Client: The target is prophage minor tail protein Z (GPZ): MIEITSDAIERVGTLLADVPKGAERVFASAMNRGISRVKTQAIKQVKTVYAVNGAALTKATRINITKASTGNLAGFVSFSGVKIPLFKFKVTPTKPGAGKQVRAAVKKGGSGTPFEDAFIAEMKANGHTGVFERTGRKRFPIEEKMGLSAAQMVGNEDIIDGLEKEAQELVNERIIHEMNRILNGYGG

The starting minibinder is: MSKKNRPPKFREIFAVVSPGYISIDTVLEQAKKEFPDLKDEVDEILKLGSDEEKKKALKKLLRQ

The two are predicted to dock like this:
């Protein structure tokens, strides 16, 4: 949860009490900038921490937003989606080949973890290339190895804490800016 | 709505952006309206005895 607290918020409510809907408009506008910042920065921060293919991340991620309004001063950002195939992260080798050890890393900055029983294969039915493992001793069935979902990656503590701080700073700055504009520039 | 009737999970994490002067109970009621599939979890949070407990529980729910 990103909670925006400030003495400026309380002062805006007091100072704008005589301006029709002025305080609510300032809060809604500022909150919506914070909501938009969370949306764009969450995906950006995921890309800086995780070694995920950007197109795959976008395709697998659903972001739902409920904006703040003069009647509802809380906004919501929801991140959802399926797990992204492990092949869409940092994986070696990148092509099918017998005898090559599969290594994969979901975070940037590592050489990866070996997957002793995994292999790279292209599924002929749809041309999909992925990391697979056999589920038993037989040649089939096989199972595709999955990495993380966007929501799991956004849920990283450092990412969430950074988003909260950035959103709070932006909303406070916007509230102060709008209050100064109203108090100093009635004529524009 | 009960846990049995929840749709398949497409949502694992969400963030709430709100002014700090709005009570946590108001935020929780708005969240329940916006996310009906979390109604039971939000209702349990609303029963907690303090605003700090409610905020902590909501933060934990957002990590699910």
């Amino acid at each position: 949860m990103i909670e925006i607290t400030s003495d400026a918020i309380e002062r805006v409510g007091t100072l704008l009490a005589d301006v029709p809907k002025g305080a609510e408009r300032v809060f809604a506008s500022a909150m919506n900038r914070g909501i938009s910042r969370v949306k764009t920065q969450a995906i950006k921060q995921v890309k800086t921490v995780y070694a995920v293919n950007g197109a795959a991340l976008t395709k697998a991620t659903r972001i739902n937003i409920t904006k703040a309004s003069t009647g509802n001063l809380a906004g919501f950002v929801s991140f959802s989606g399926v797990k992204i195939p492990l092949f869409k992260f940092k994986v070696t080798p990148t092509k099918p080949g017998a005898g090559k050890q599969v290594r994969a890393a979901v975070k940037k900055g590592g050489s990866g973890t070996p997957f002793e029983d995994a292999f790279i294969a292209e599924m002929k039915a749809n041309g999909h290339t992925g990391v697979f493992e056999r589920t038993g001793r037989k040649r089939f069935p096989i199972e595709e190895k999955m990495g993380l979902s966007a929501a799991q990656m956004v849920g990283n503590e450092d990412i969430i804490d950074g988003l909260e701080k950035e959103a709070q700073e932006l909303v406070n700055e916007r509230i102060i800016h709008e209050m100064n504009r109203i108090l100093n520039g009635y004529g524009g | 709505m009960s846990k049995k009737n929840r749709p398949p999970k497409f949502r694992e994490i969400f963030a709430v952006v709100s002014p700090g002067y709005i009570s946590i109970d108001t935020v929780l009621e708005q969240a329940k309206k916006e996310f009906p599939d979390l109604k039971d979890e939000v209702d349990e949070i609303l029963k907690l005895g303090s605003d700090e407990e409610k905020k902590k529980a909501l933060k934990k729910l957002l990590r699910q």

Consultant: Every structure and every shift in binding here is computed rather than measured.

Client: The first variant has S18N in the binder's strand, Q30W in its first helix and F35V in a loop. The starting design has no reliable placement, so its contacts are unknown. Could these changes cost it some grip?

Consultant: Yes, the predicted grip loosens. The variant has no reliable placement either, so contacts cannot explain why.

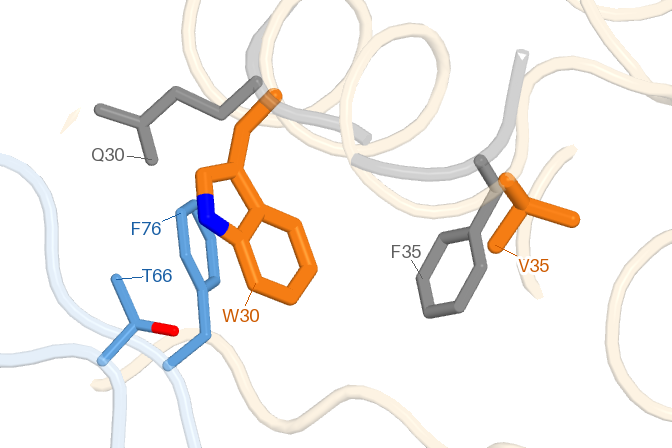
Q30W and F35V near target T66 and F76, with the old binder overlaid on the new pose, old side chains gray, new ones orange and target residues blue. Here and below, any dashes link polar atoms that lie close in one sampled model; the discussion ignores those that don't recur across predictions.

Client: Would A15F and S18K in the strand, with F35M in the loop, make the starting binder better?

Consultant: Probably not; it looks worse. Where the bulkier F15 or charged K18 would sit is uncertain.

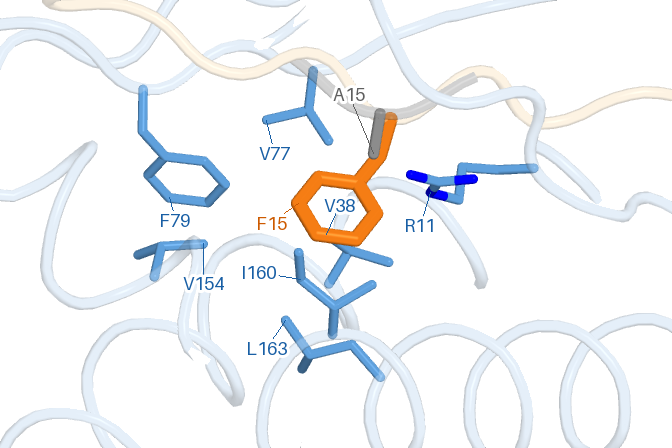
A15F near target V38, V77, F79 and V154.

Client: Could I13A and F14D in the strand, with Y21F in a loop, weaken the interaction?

Consultant: Yes, they likely weaken it. Stripping two large hydrophobic side chains may remove useful surface, though no dependable contacts confirm that.

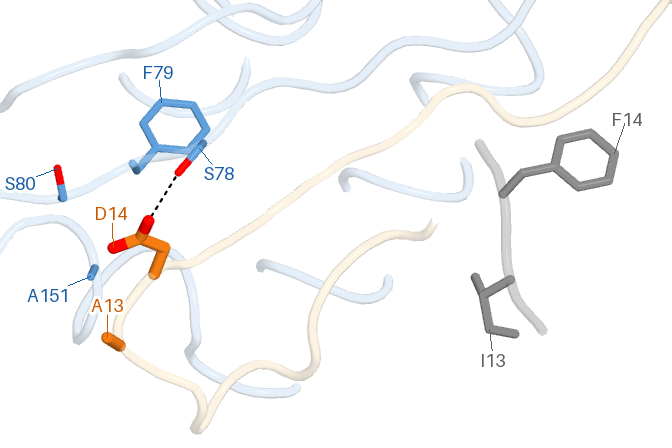
F14D and I13A near target S78, F79 and A151, with the old binder overlaid.

Client: Could A15S and P19L in the strand, with E34D in the first helix, cost some grip?

Consultant: Yes, the modelled grip loosens. Replacing the proline in this combination still leaves the binder's position unresolved.

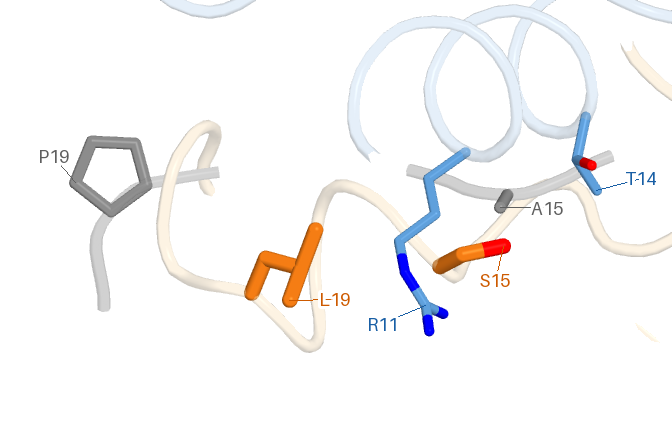
P19L and A15S near target R11 and T14, with the old binder overlaid.

Client: Would R11A in a loop, V17S in the strand and A31L in the first helix improve the binder?

Consultant: Probably not; it looks worse, with no trustworthy contacts to explain the loss.

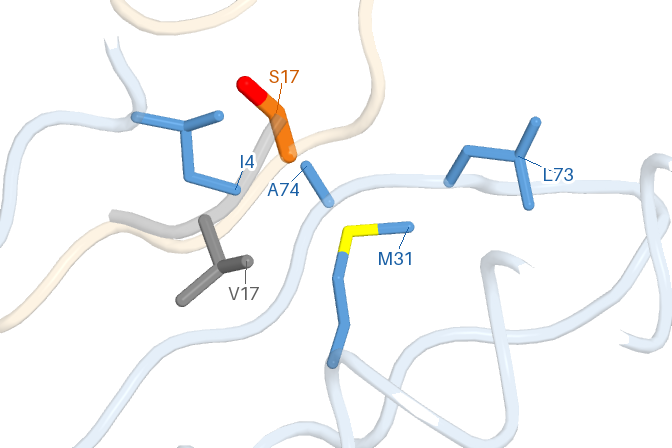
V17S near target I4, M31 and L73, with the old binder overlaid.

Client: Could S18D and P19M in the strand, with Y21M in the following loop, weaken the interaction?

Consultant: Yes, they likely do, and the placement remains uncertain. The starting sequence is still the best design so far.

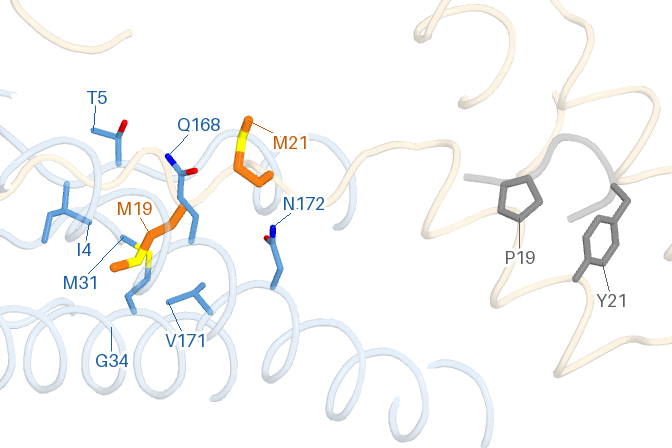
P19M and Y21M near target I4, M31 and V171, with the old binder overlaid.

Client: F14Y, V17I and P19I all replace strand residues with no established contacts. Could they cost some grip?

Consultant: No, the predicted grip tightens, and the binder takes a definite position. Its I17 rests against target I2, M31, G34 and I35, with a backbone hydrogen bond to G75. Binder I19 meets target I4, F27, M31 and L73, while Y14 touches target S78. Isoleucine favors strands and, unlike proline, has a backbone NH, so it may steady the strand while filling this hydrophobic patch. No change can be credited alone, and all three carry forward.

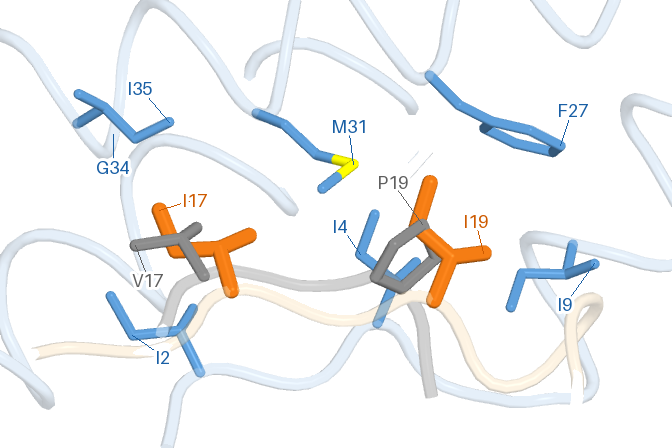
V17I and P19I among target I2, I4, F27, M31 and I35.

Client: Binder I19 sits in that patch, Y21 touches target I9, and A31 touches target F76. Would I19V, Y21E and A31G make the binder better?

Consultant: Probably not; it looks worse, and its placement becomes uncertain. Valine may underfill the patch, glutamate puts charge near nonpolar surface, and glycine may loosen the helix.

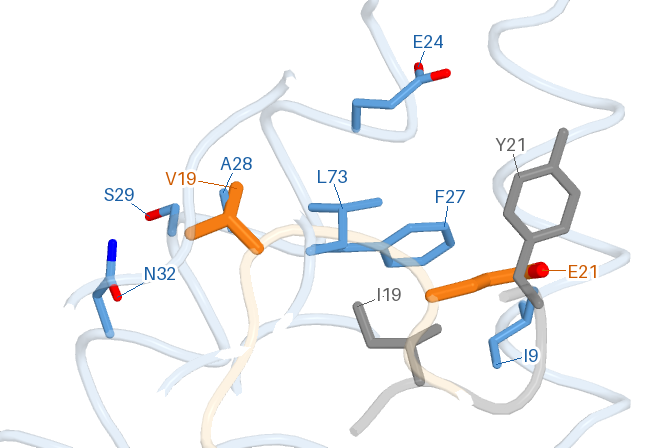
I19V and Y21E laid onto the earlier pose, near target I9, F27 and L73.

Client: Binder F10, in a loop, has no consistent partner, I13 touches target A151 and G155, and Y14 touches target S78. Could F10S, I13V and Y14Q weaken the interaction?

Consultant: Yes, they likely weaken it. No clear binding position survives, perhaps because the smaller strand residues bury less surface.

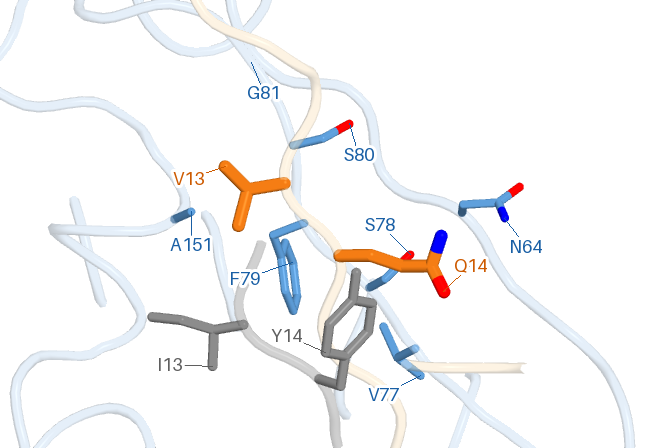
I13V and Y14Q laid onto the earlier pose, near target S78, F79 and A151.

Client: Binder I17 lies in the hydrophobic patch. Q30 hydrogen-bonds to target N72 and touches A74 and F76, while K55, in the third helix, touches target M1 and forms a salt bridge with E3. Could I17Y, Q30F and K55G cost some grip?

Consultant: Yes, the predicted grip loosens sharply, and the binder cannot be placed reliably. Tyrosine may be too large for the patch, and glycine gives up the charge needed for the salt bridge.

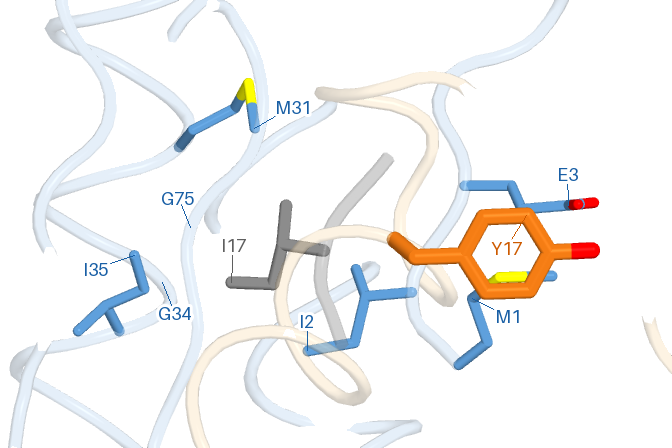
I17Y laid onto the earlier pose, near target I2, M31 and I35.

Client: Binder S18 touches target M1 and pairs its backbone with I2. Q30 contacts target N72, A74 and F76, and D40, in the second helix, has no lasting contact. Would S18W, Q30M and D40E make the binder better?

Consultant: Probably, yes, and by a wide margin. The binder shifts, and W18 covers target M1, I2, E3 and A74, with backbone bonds to both I2 and I4. Binder I17 adds contacts with target I4 and G75, and I19 gains a backbone bond to target L73. M30 keeps the same neighbors without the hydrogen bond, and E40 stays uninvolved. The broad tryptophan ring plausibly helps seat the strand between two target segments, though its effect is not isolated. This becomes the best design so far.

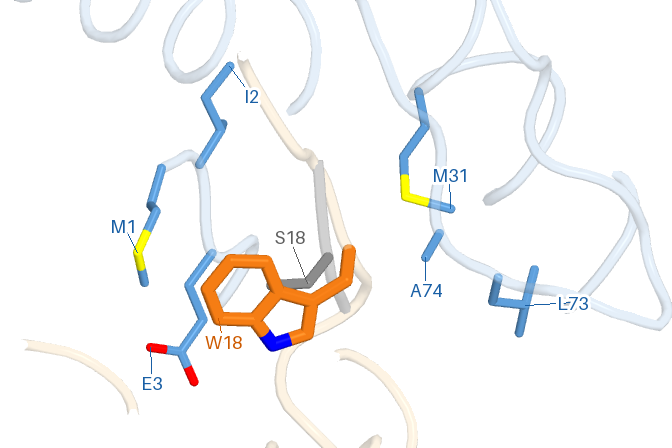
S18W beside target M1, I2, E3 and A74.

Client: Binder F10 now touches target G81 and V82, while I17 and I19 share target I4 and M31. Could F10D, I17L and I19L weaken the interaction?

Consultant: Yes, they likely weaken it. D10 only grazes target G81 and S149. L17 keeps its backbone bond and gains target G34, but loses packing against I4, M31 and G75. L19 loses target I9 and the backbone bond to L73, and binder Y21 leaves target F27. Leucine is about as hydrophobic as isoleucine, which suggests that shape matters here, although D10 may share the blame.

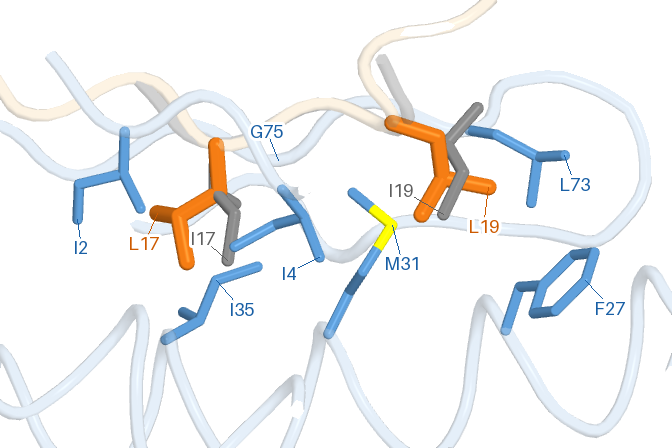
I17L and I19L among target I2, I4, F27, M31 and L73.

Client: Binder I17 occupies the patch, E34 hydrogen-bonds to target T66 and touches F76, and K59, in the third helix, touches target M1. Could I17R, E34Y and K59R cost some grip?

Consultant: Yes, the computed grip loosens greatly, leaving no dependable placement. Burying arginine's charge among nonpolar residues is a likely cause, and tyrosine may disrupt the bond to target T66.

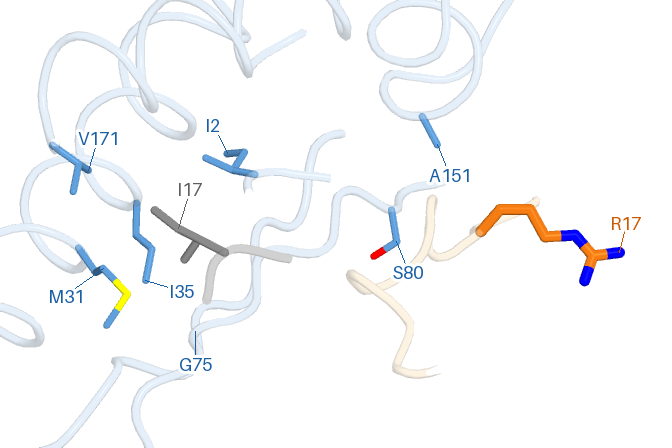
I17R laid onto the earlier pose, near target I2, M31 and I35.

Client: Binder Y21 rests on target I9 and F27, and F35 on target F76. R63, in the third helix, touches target I160 and forms salt bridges with D161 and E164. Would Y21R, F35Y and R63M improve the binder?

Consultant: Probably not; it looks much worse. The binder shifts, R21 keeps only target I9, and binder I13 loses target G155. Y35 still meets target F76 and M63 still meets target I160, but both salt bridges are gone. Losing those and the aromatic contact with target F27 could explain the drop.

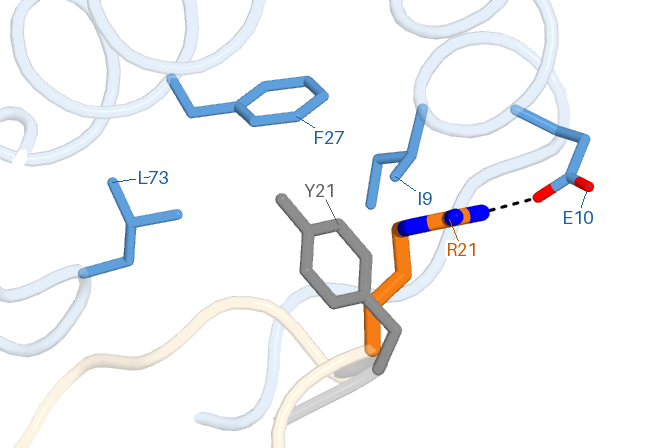
Y21R near target I9, E10 and F27.

Client: Binder Y14 touches target S78, V16 touches target M1 and F76 and pairs its backbone with I2, and I17 fills the patch. Could Y14Q, V16L and I17H weaken the interaction?

Consultant: Yes, they likely weaken it severely, and the binding position becomes unclear. Polar histidine probably suits the patch poorly, and losing two beta-branched residues may destabilize the strand.

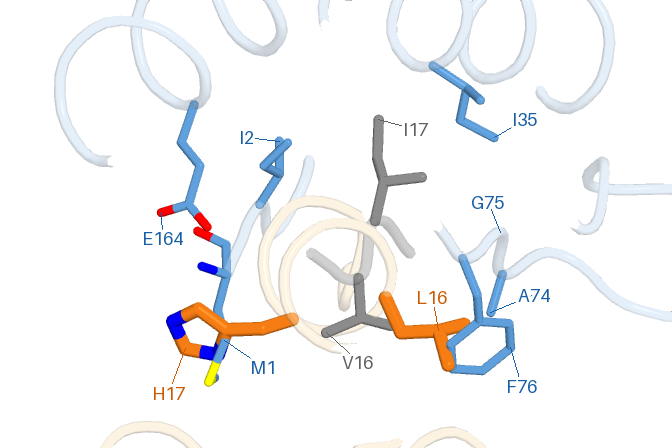
I17H and V16L laid onto the earlier pose, near target M1, I2, I35 and F76.

Client: In the binder's opening loop, K3 has no regular partner, F10 touches target G81 and V82, and E12 touches target S80. Could K3R, F10Y and E12K cost some grip?

Consultant: No, the predicted grip tightens. Y10 lies against target Q152 and G155 instead, K12 still touches target S80, and R3 remains free. Binder F35 also gains target V77. Tyrosine's hydroxyl may suit the partly polar surface around Q152, though the added positive charge could matter too. All three changes join the best design so far.

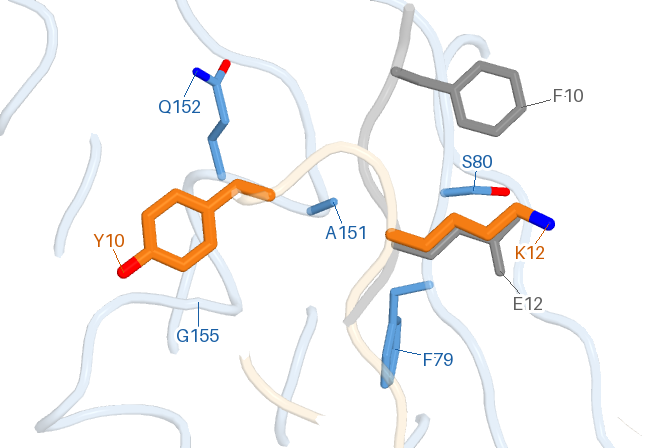
F10Y and E12K near target S80, Q152 and G155, with the old binder overlaid.

Client: Binder I13 pairs its backbone with target F79 and touches it along with A151, V154 and G155. I19 touches target I4, I9, F27 and M31, and Y21 shares I9 and F27. Would I13V, I19M and Y21K make the binder better?

Consultant: Probably not; it looks far worse. V13 bonds to target G81 instead of F79, and M19 to target G75 instead of L73, suggesting that the strand slips by two residues. Binder I17 loses its packing against target G75, and F35 trades target V77 for S78. K21 forms a salt bridge with target E10, which apparently cannot repay the lost hydrophobic contacts.

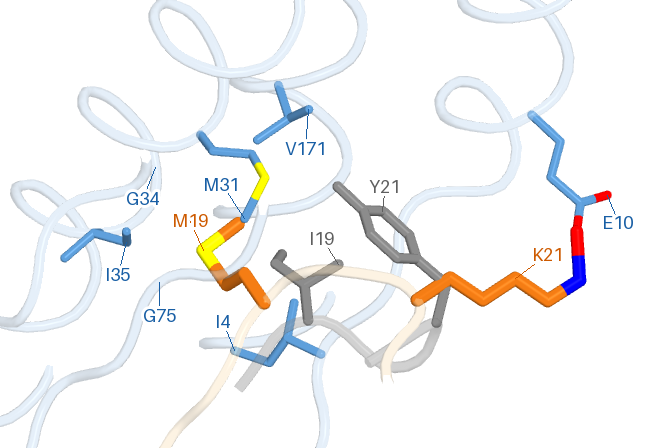
I19M and Y21K near target I4, E10, M31 and G75, with the old binder overlaid.

Client: Which design is best overall?

Consultant: The one with K3R, F10Y, E12K, F14Y, V17I, S18W, P19I, Q30M and D40E, which has a confidently modelled interface and is predicted to bind far better than the start: MSRKNRPPKYRKIYAVIWIGYISIDTVLEMAKKEFPDLKEEVDEILKLGSDEEKKKALKKLLRQ

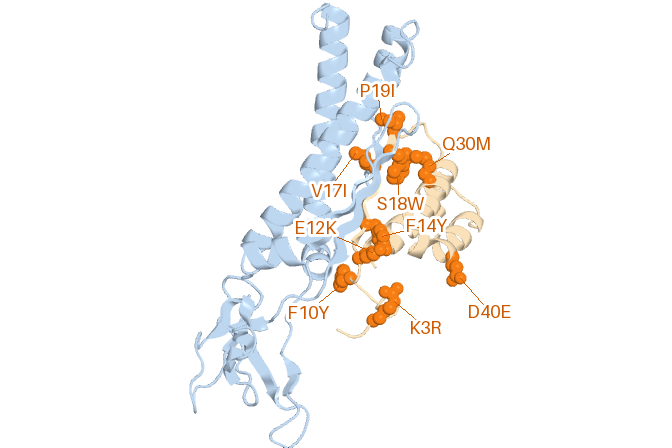
The whole final complex, with the target pale blue, the binder pale orange and side chains that differ from the start as orange spheres.

Client: What does this target want from a binder?

Consultant: The predictions favor a strand whose backbone pairs with target I2 and I4 on one side and L73, G75, V77 and F79 on the other. They favor isoleucine at binder positions 17 and 19, in the hydrophobic patch around target I4 and M31, and at 13, against target A151 and V154. Aromatic residues flank this core: W18 over the target's N-terminus, Y21 on target I9 and F27, Y14 by target S78 and Y10 by target Q152. Binder M30, E34 and F35 cover target F76, while positive K55 and R63 meet the target's acidic E3, D161 and E164.

The predictions disfavor polar, charged or aromatic residues at 17, smaller ones at 13 and 14, charge at 21, and loss of the salt bridges. Even leucine at 17 and 19 looks risky. Because every variant combines changes, each of these single-position preferences remains an inference.